Editing a nanobody against a ribonuclease P protein

The starting design is a nanobody (VHH) that sits against the helices and an adjoining loop of the ribonuclease P protein component from Phycisphaerales, possibly a single domain of that protein. All structures and outcomes here come from computational prediction rather than an assay.

Target sequence: MNPSPGTPPESEPRRPTYRPKHRLIHNAEFSAVYSAKLKKPAGPIVVFALPNALGHPRLGLSVGRRVGNAVKRNAIKRRLRDAFRLIAADWPAGQTGLDLVIVVRPHDTRPASAYMGLMESAIGRIQATIDKQRQDAGP

Starting nanobody: QVQLVESGGALVQPGGSLRLSCAASGFTVSSNWMRWYRQAPGKEREWVAGMLPRRGSTSYEDSVKGRFTISRDDARNTVYLQMNSLKPEDTAVYYCNVSRRRLYWGQGTQVTVSS

In silico complex, binder last:
């Protein structure tokens, strides 16, 4: 029995495009986000949010069977995760973290860049709502 | 400390153009997620356009895509919103925004699109 040196057992080449610390996995996490009653639609998606204390965003996806077959749903999930990874990588230091659940409505699959615009649109409006609640410094 | 000062708001006719400026001090615009928002009377403040730090990737609200362009001048530490083909529904107070330890907003600049 001679395992290859320096090759760990978890060498699957097509792992998810975002790190586990940025994922919502458990039903309780999704429920907490939905219960915050903070949501904004953006075209075919609705983004639910809950401020967190992590200083970075986390993502959960809800892509129901009415959106399409498994191939279509997985393509949409991949493109949403790709867009989210860029948003998370550039999350500004000191900005409040958000737990996000994206609920996807039936639509024709769009490029990842279109989903990025939709996500930023919804997140921006969510942050404006949070800002009003915080009443932070202004003019 | 942190300040954002918007300027360039005006009364224009439909189809006109304006360029808004957001002069920033107390931080570097290229290292922060810079955003433009607007608020029409009786409505929620809505996101209009954003620019990611470093790479400067841009994105836009659907209703302004193709008409508005966000940009920045790193040497002047200033963010711009070029607004073309203005419509009456673009009438709002426009704010620039940065999130650091806390959220900072400028005072806003009024854009009115009317005949």
């Amino acid at each position: 029995m001679n395992p290859s040196p320096g090759t760990p057992p978890e060498s699957e080449p097509r792992r998810p495009t975002y790190r586990p610390k940025h994922r919502l996995i458990h039903n309780a996490e999704f429920s907490a986000v939905y219960s915050a009653k903070l949501k904004k639609p953006a075209g075919p998606i609705v983004v639910f949010a809950l401020p967190n204390a992590l200083g970075h965003p986390r993502l959960g996806l809800s892509v129901g069977r009415r959106v399409g077959n498994a191939v279509k749903r997985n393509a949409i999930k991949r493109r949403l995760r790709d867009a989210f990874r860029l948003i998370a990588a550039d999350w500004p230091a000191g900005q409040t973290g958000l737990d996000l659940v994206i609920v996807v409505r039936p639509h024709d699959t769009r490029p990842a860049s279109a989903y990025m615009g939709l996500m930023e649109s919804a997140i921006g409006r969510i942050q404006a709502t949070i800002d009003k609640q915080r009443q932070d410094a202004g003019p | 400390q942190v300040q954002l000062v918007e300027s360039g708001g005006a009364l224009v006719q439909p189809g006109g153009s304006l360029r808004l400026s957001c002069a920033a001090s107390g931080f570097t615009v290229s290292s922060n997620w810079m955003r433009w928002y607007r608020q029409a009377p009786g409505k929620e403040r809505e996101w209009v356009a954003g620019m990611l730090p470093r790479r400067g990737s841009t994105s836009y609200e659907d209703s302004v895509k193709g008409r508005f362009t966000i940009s920045r001048d790193d040497a002047r530490n200033t963010v711009y919103l070029q607004m073309n083909s203005l419509k009456p529904e673009d009438t709002a107070v426009y704010y620039c925004n940065v999130s650091r330890r806390r959220l900072y907003w400028g005072q806003g600049t009024q854009v009115t699109v009317s005949s």

Numbering runs sequentially along each chain. The nanobody's CDR1 and CDR2 lie near target Asp90 and Glu120, its framework covers the helix around target Gly124 and Ala128, and CDR3 reaches target Gln95, Asp131 and Arg134. Each variant edits the nanobody and is compared with the parent sequence, the best design up to that point.

Ser99Gln changes a CDR3 serine that rests against target Gln95 and hydrogen bonds to it. The predicted effect on affinity is beneficial. Glutamine stays against Gln95 and hydrogen bonds to target Thr96, including its backbone, probably because the longer side chain reaches farther along the loop. The edit is kept.

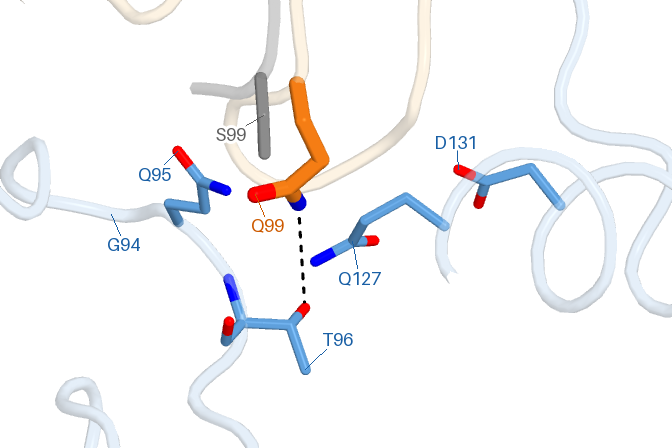
Ser99Gln near target Gln95 and Thr96, with the old side chain gray, the new one orange and target residues blue. Here and below, any dashes link polar atoms that lie close in one sampled model; some don't hold up in repeat predictions, and the text doesn't count them.

Arg101Gly replaces a CDR3 arginine that only grazes target Gly94 and Arg134. On this prediction, the edit would make binding stronger. Gly101 forms a backbone-to-backbone hydrogen bond with Gly94, and its flexibility and small size may let the two loops approach. It joins the parent sequence.

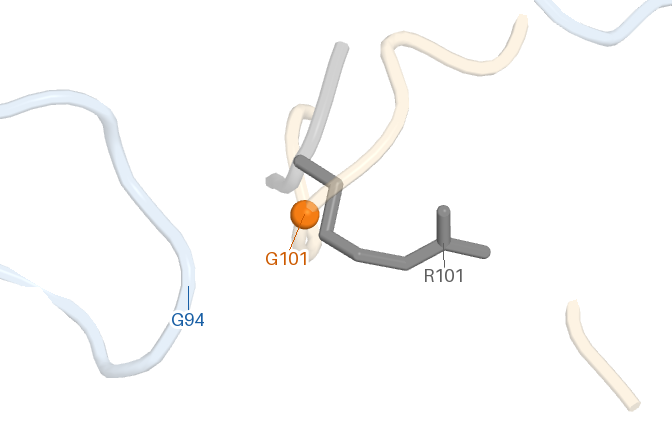
Arg101Gly beside target Gly94.

Gln99Ala removes the amide that hydrogen bonds to target Gln95 and Thr96. Modelled binding to the target gets worse. Alanine hardly reaches Gln95 and has no side-chain group for hydrogen bonding, which suggests this site needs both length and polarity. Gln99 stays.

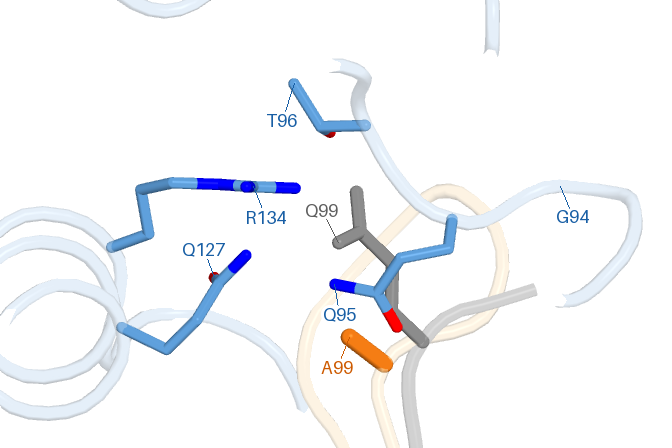
Gln99Ala near target Gln95 and Thr96.

Arg35His alters a CDR1 arginine that, in the current parent sequence, forms a salt bridge with target Asp131. The expected effect on affinity is detrimental. Histidine just brushes target Gly124, and nanobody Tyr37 also loses its hydrogen bond to Asp131. Shorter and mostly uncharged, histidine is likely a poor partner for that carboxylate, and it is dropped.

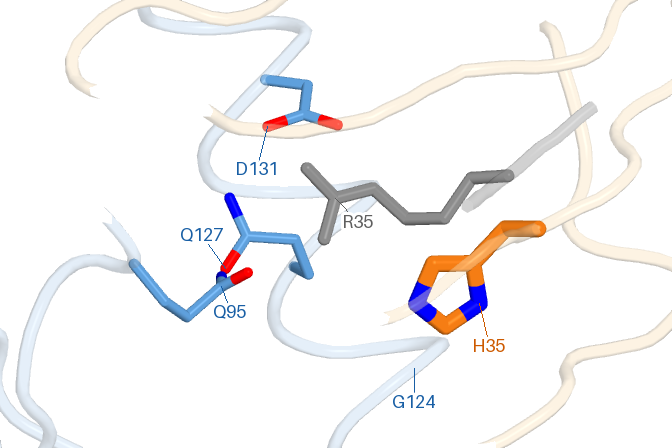
Arg35His with target Gly124, Gln127 and Asp131.

Arg54Lys swaps a CDR2 residue lying against target Asp90. By this prediction, binding would be about the same. Lysine keeps both the contact and the positive charge, so either long basic side chain seems to serve. The parent sequence retains Arg54.

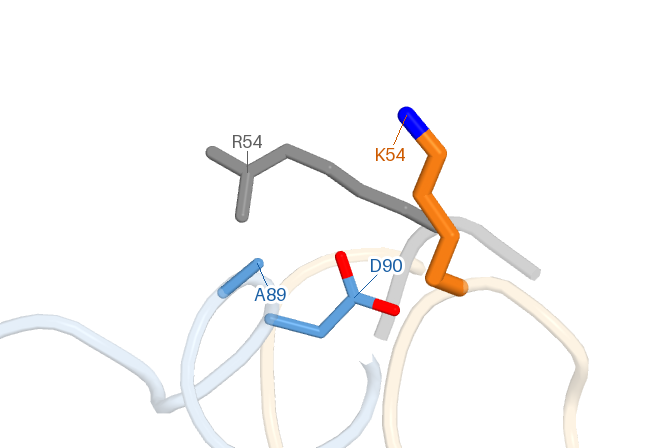
Arg54Lys near target Ala89 and Asp90.

Asn32Phe and Leu103Lys come together. Asn32 in CDR1 lightly contacts target Pro92 and Ala93, while Leu103 in CDR3 leans on target Asp131. Computed binding gets far worse. Phe32 meets Pro92 and Lys103 forms a salt bridge with Asp131, but nanobody Glu44 loses its salt bridge to target Lys132, and nanobody Gln99 its bond to the backbone of target Thr96. Those losses may outweigh the local gains, though neither edit can be singled out. Both are discarded.

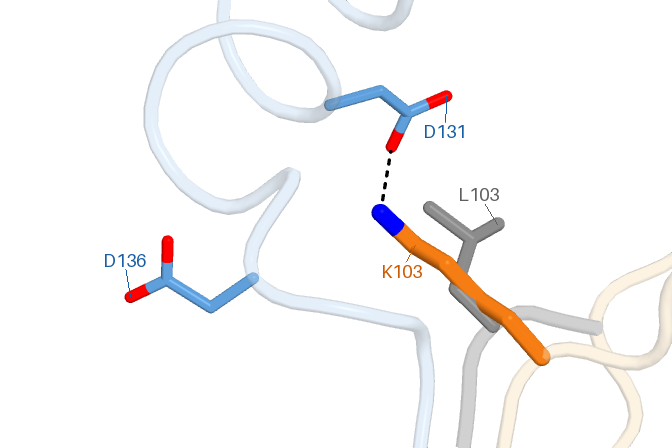
Leu103Lys near target Asp131 and Asp136.

Gly101Lys puts a side chain on the residue whose backbone bonds to target Gly94. The predicted effect on affinity is harmful. Lysine makes only a glancing contact with Gly94, the backbone bond disappears, and the same interactions of nanobody Glu44 and Gln99 are lost again. As with the original arginine, a long basic residue seems to hinder close approach to this loop. Gly101 stays.

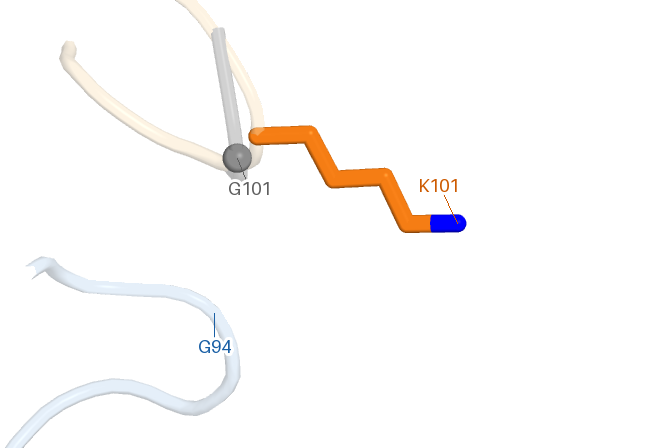
Gly101Lys beside target Gly94.

Gln99Tyr and Tyr104Trp edit CDR3, where Gln99 bonds to target Gln95 and Thr96 and Tyr104 has no consistent target contact. On this prediction, the pair would make binding far weaker. The variant cannot be placed reliably, so its contacts are unknown. Losing the glutamine's hydrogen bonds is a plausible cause, but the tryptophan could also contribute. Neither is kept.

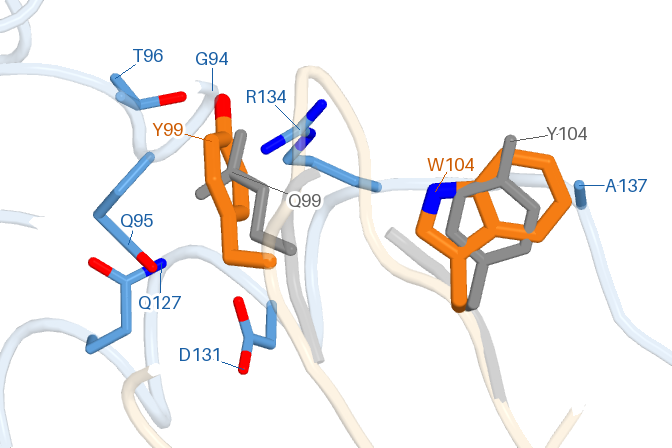
Gln99Tyr and Tyr104Trp laid onto the earlier design's pose, near target Gln95, Thr96 and Arg134.

Ser31Asn changes a CDR1 serine at the fringe of target Pro92. Predicted binding stays about where it was. Asparagine is equally peripheral, which probably explains the lack of effect, and Ser31 remains.

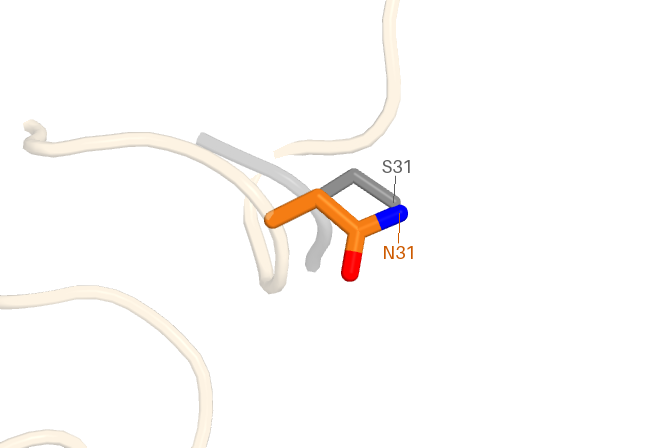
Ser31Asn, with no target residue close enough to be drawn.

Leu103Ile reshapes the hydrophobic side chain resting on target Asp131. No real effect on affinity is expected. Isoleucine has no persistent target contact, suggesting that the leucine contributes little on this charged surface. The edit is not adopted.

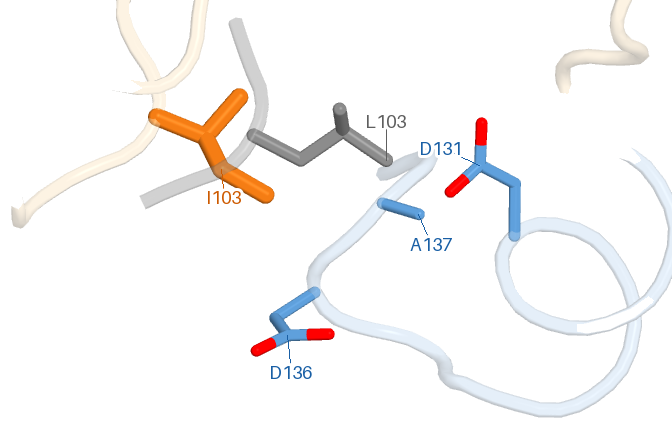
Leu103Ile with target Asp131, Asp136 and Ala137.

Arg55Gly and Gly101Arg replace a CDR2 arginine lying against target Met116 and the glycine bonded to target Gly94. In the model, these edits would make binding far weaker, and no dependable pose emerges. Arginine has already fared worse than glycine at position 101, but this pair cannot show how much losing Arg55 adds. Both edits are dropped.

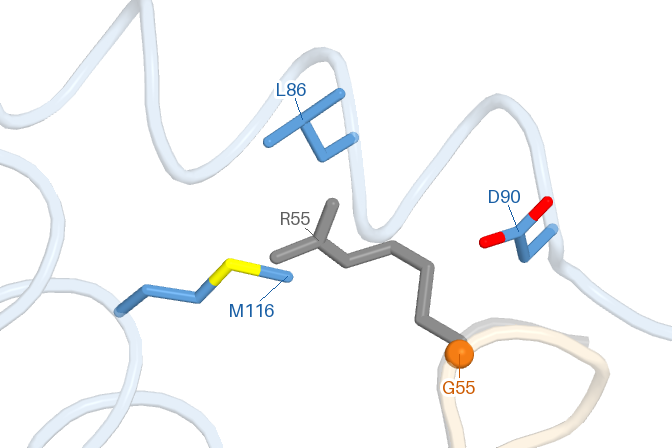
Arg55Gly laid onto the earlier design's pose, near target Leu86, Asp90 and Met116.

Asn32Lys and Trp33Ile both fall in CDR1. Asn32 skims target Pro92 and Ala93, and Trp33 nestles against target Trp91, Gln95 and Ile123. Predicted binding gets far worse, and the nanobody's placement becomes uncertain. Isoleucine probably cannot fill the space of the broad indole ring, although the new lysine may share the blame. The parent sequence is unchanged.

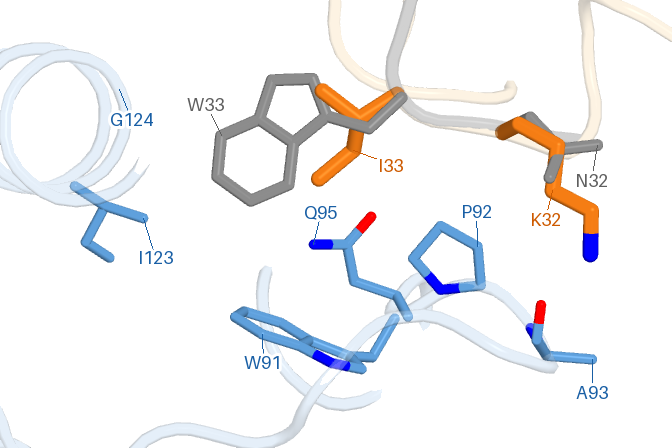
Asn32Lys and Trp33Ile laid onto the earlier design's pose, near target Trp91, Pro92, Gln95 and Ile123.

Arg35Lys exchanges the arginine paired with target Asp131. The computed effect on affinity is beneficial. Lysine keeps the salt bridge and also settles against Asp131 and target Gln127. Together with the histidine result, this suggests the site wants a positive charge on a long side chain, with the slimmer lysine fitting best. Lys35 is carried forward.

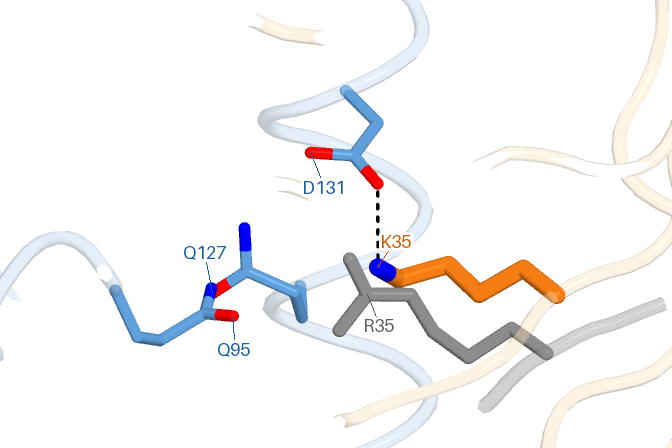
Arg35Lys with target Gln95, Gln127 and Asp131.

Ser57Asn enlarges a CDR2 serine that touches target Glu120 and hydrogen bonds to it. On this prediction, binding would be weaker. Asparagine keeps the contact without the hydrogen bond, and a new salt bridge from nanobody Arg54 to target Asp90 apparently fails to compensate. The small hydroxyl seems better placed for Glu120, and Ser57 stays.

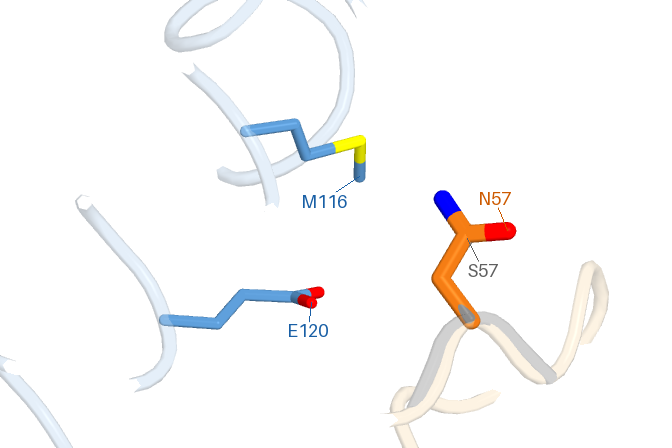
Ser57Asn near target Met116 and Glu120, with the old binder laid onto the new pose.

Arg55Ser shortens an arginine that now forms salt bridges with target Asp90 and Glu120 while lying against target Met116. Modelled binding gets far worse. Serine scarcely reaches Asp90, so the likely cause is the loss of a long, charged link between the acidic residues. This also fits the earlier variant containing Arg55Gly. Arg55 stays.

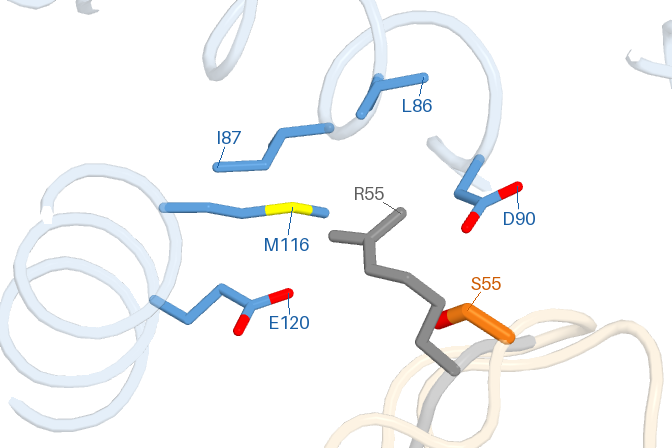
Arg55Ser with target Asp90, Met116 and Glu120.

Leu52Ala and Leu103Glu replace a CDR2 leucine against target Glu120 and a CDR3 leucine against target Asp131 and Arg134. The predicted effect on affinity is strongly beneficial. Ala52 still touches Glu120, and Glu103 forms a salt bridge with Arg134 despite sitting near the like charge of Asp131. Nanobody Trp33 gains contact with Glu120, and nanobody Ser59 with target Ser121. The smaller alanine may allow closer seating while the glutamate anchors CDR3, but their contributions cannot be separated. Both are kept.

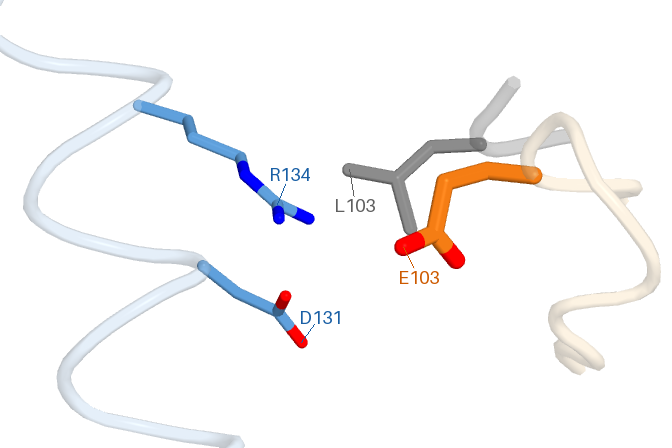
Leu103Glu with target Asp131 and Arg134.

The best design overall carries Arg35Lys, Leu52Ala, Ser99Gln, Arg101Gly and Leu103Glu. It is predicted to bind far better than the starting design, with a confidently modelled interface.

Final nanobody: QVQLVESGGALVQPGGSLRLSCAASGFTVSSNWMKWYRQAPGKEREWVAGMAPRRGSTSYEDSVKGRFTISRDDARNTVYLQMNSLKPEDTAVYYCNVQRGREYWGQGTQVTVSS

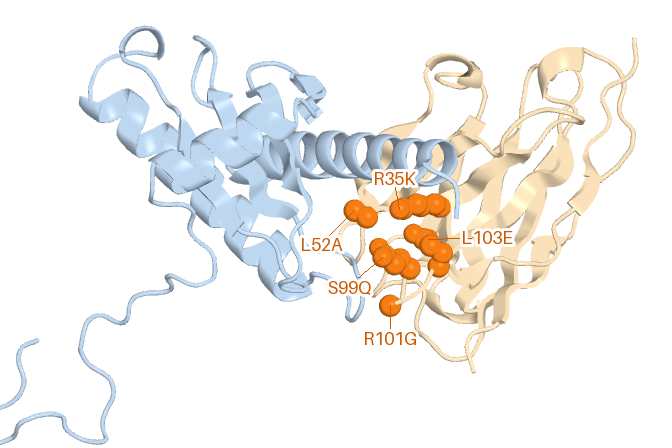
The whole final complex, with the target pale blue, the nanobody pale orange and side chains that differ from the start as orange spheres.

For this target, the predictions favor polar and charged side chains of the appropriate reach. The target loop from Gly94 to Thr96 is best met by glycine at nanobody position 101 and a long hydrogen-bonding glutamine at 99. Target Asp131 favors lysine at 35, supported by nanobody Tyr37. The acidic patch of target Asp90 and Glu120 favors arginine at 55 and a small hydroxyl at 57. Nanobody Trp33 covers the helix from target Glu120 to Gln127 and appears worth preserving, though it is only edited alongside its neighbor. Alanine at 52 and glutamate at 103, facing target Arg134, are favored as a pair.

The predictions argue against long basic residues at nanobody position 101, short ones at 55 or 99, histidine at 35 and asparagine at 57. The conservative swaps at 31, 54 and 103 make little difference.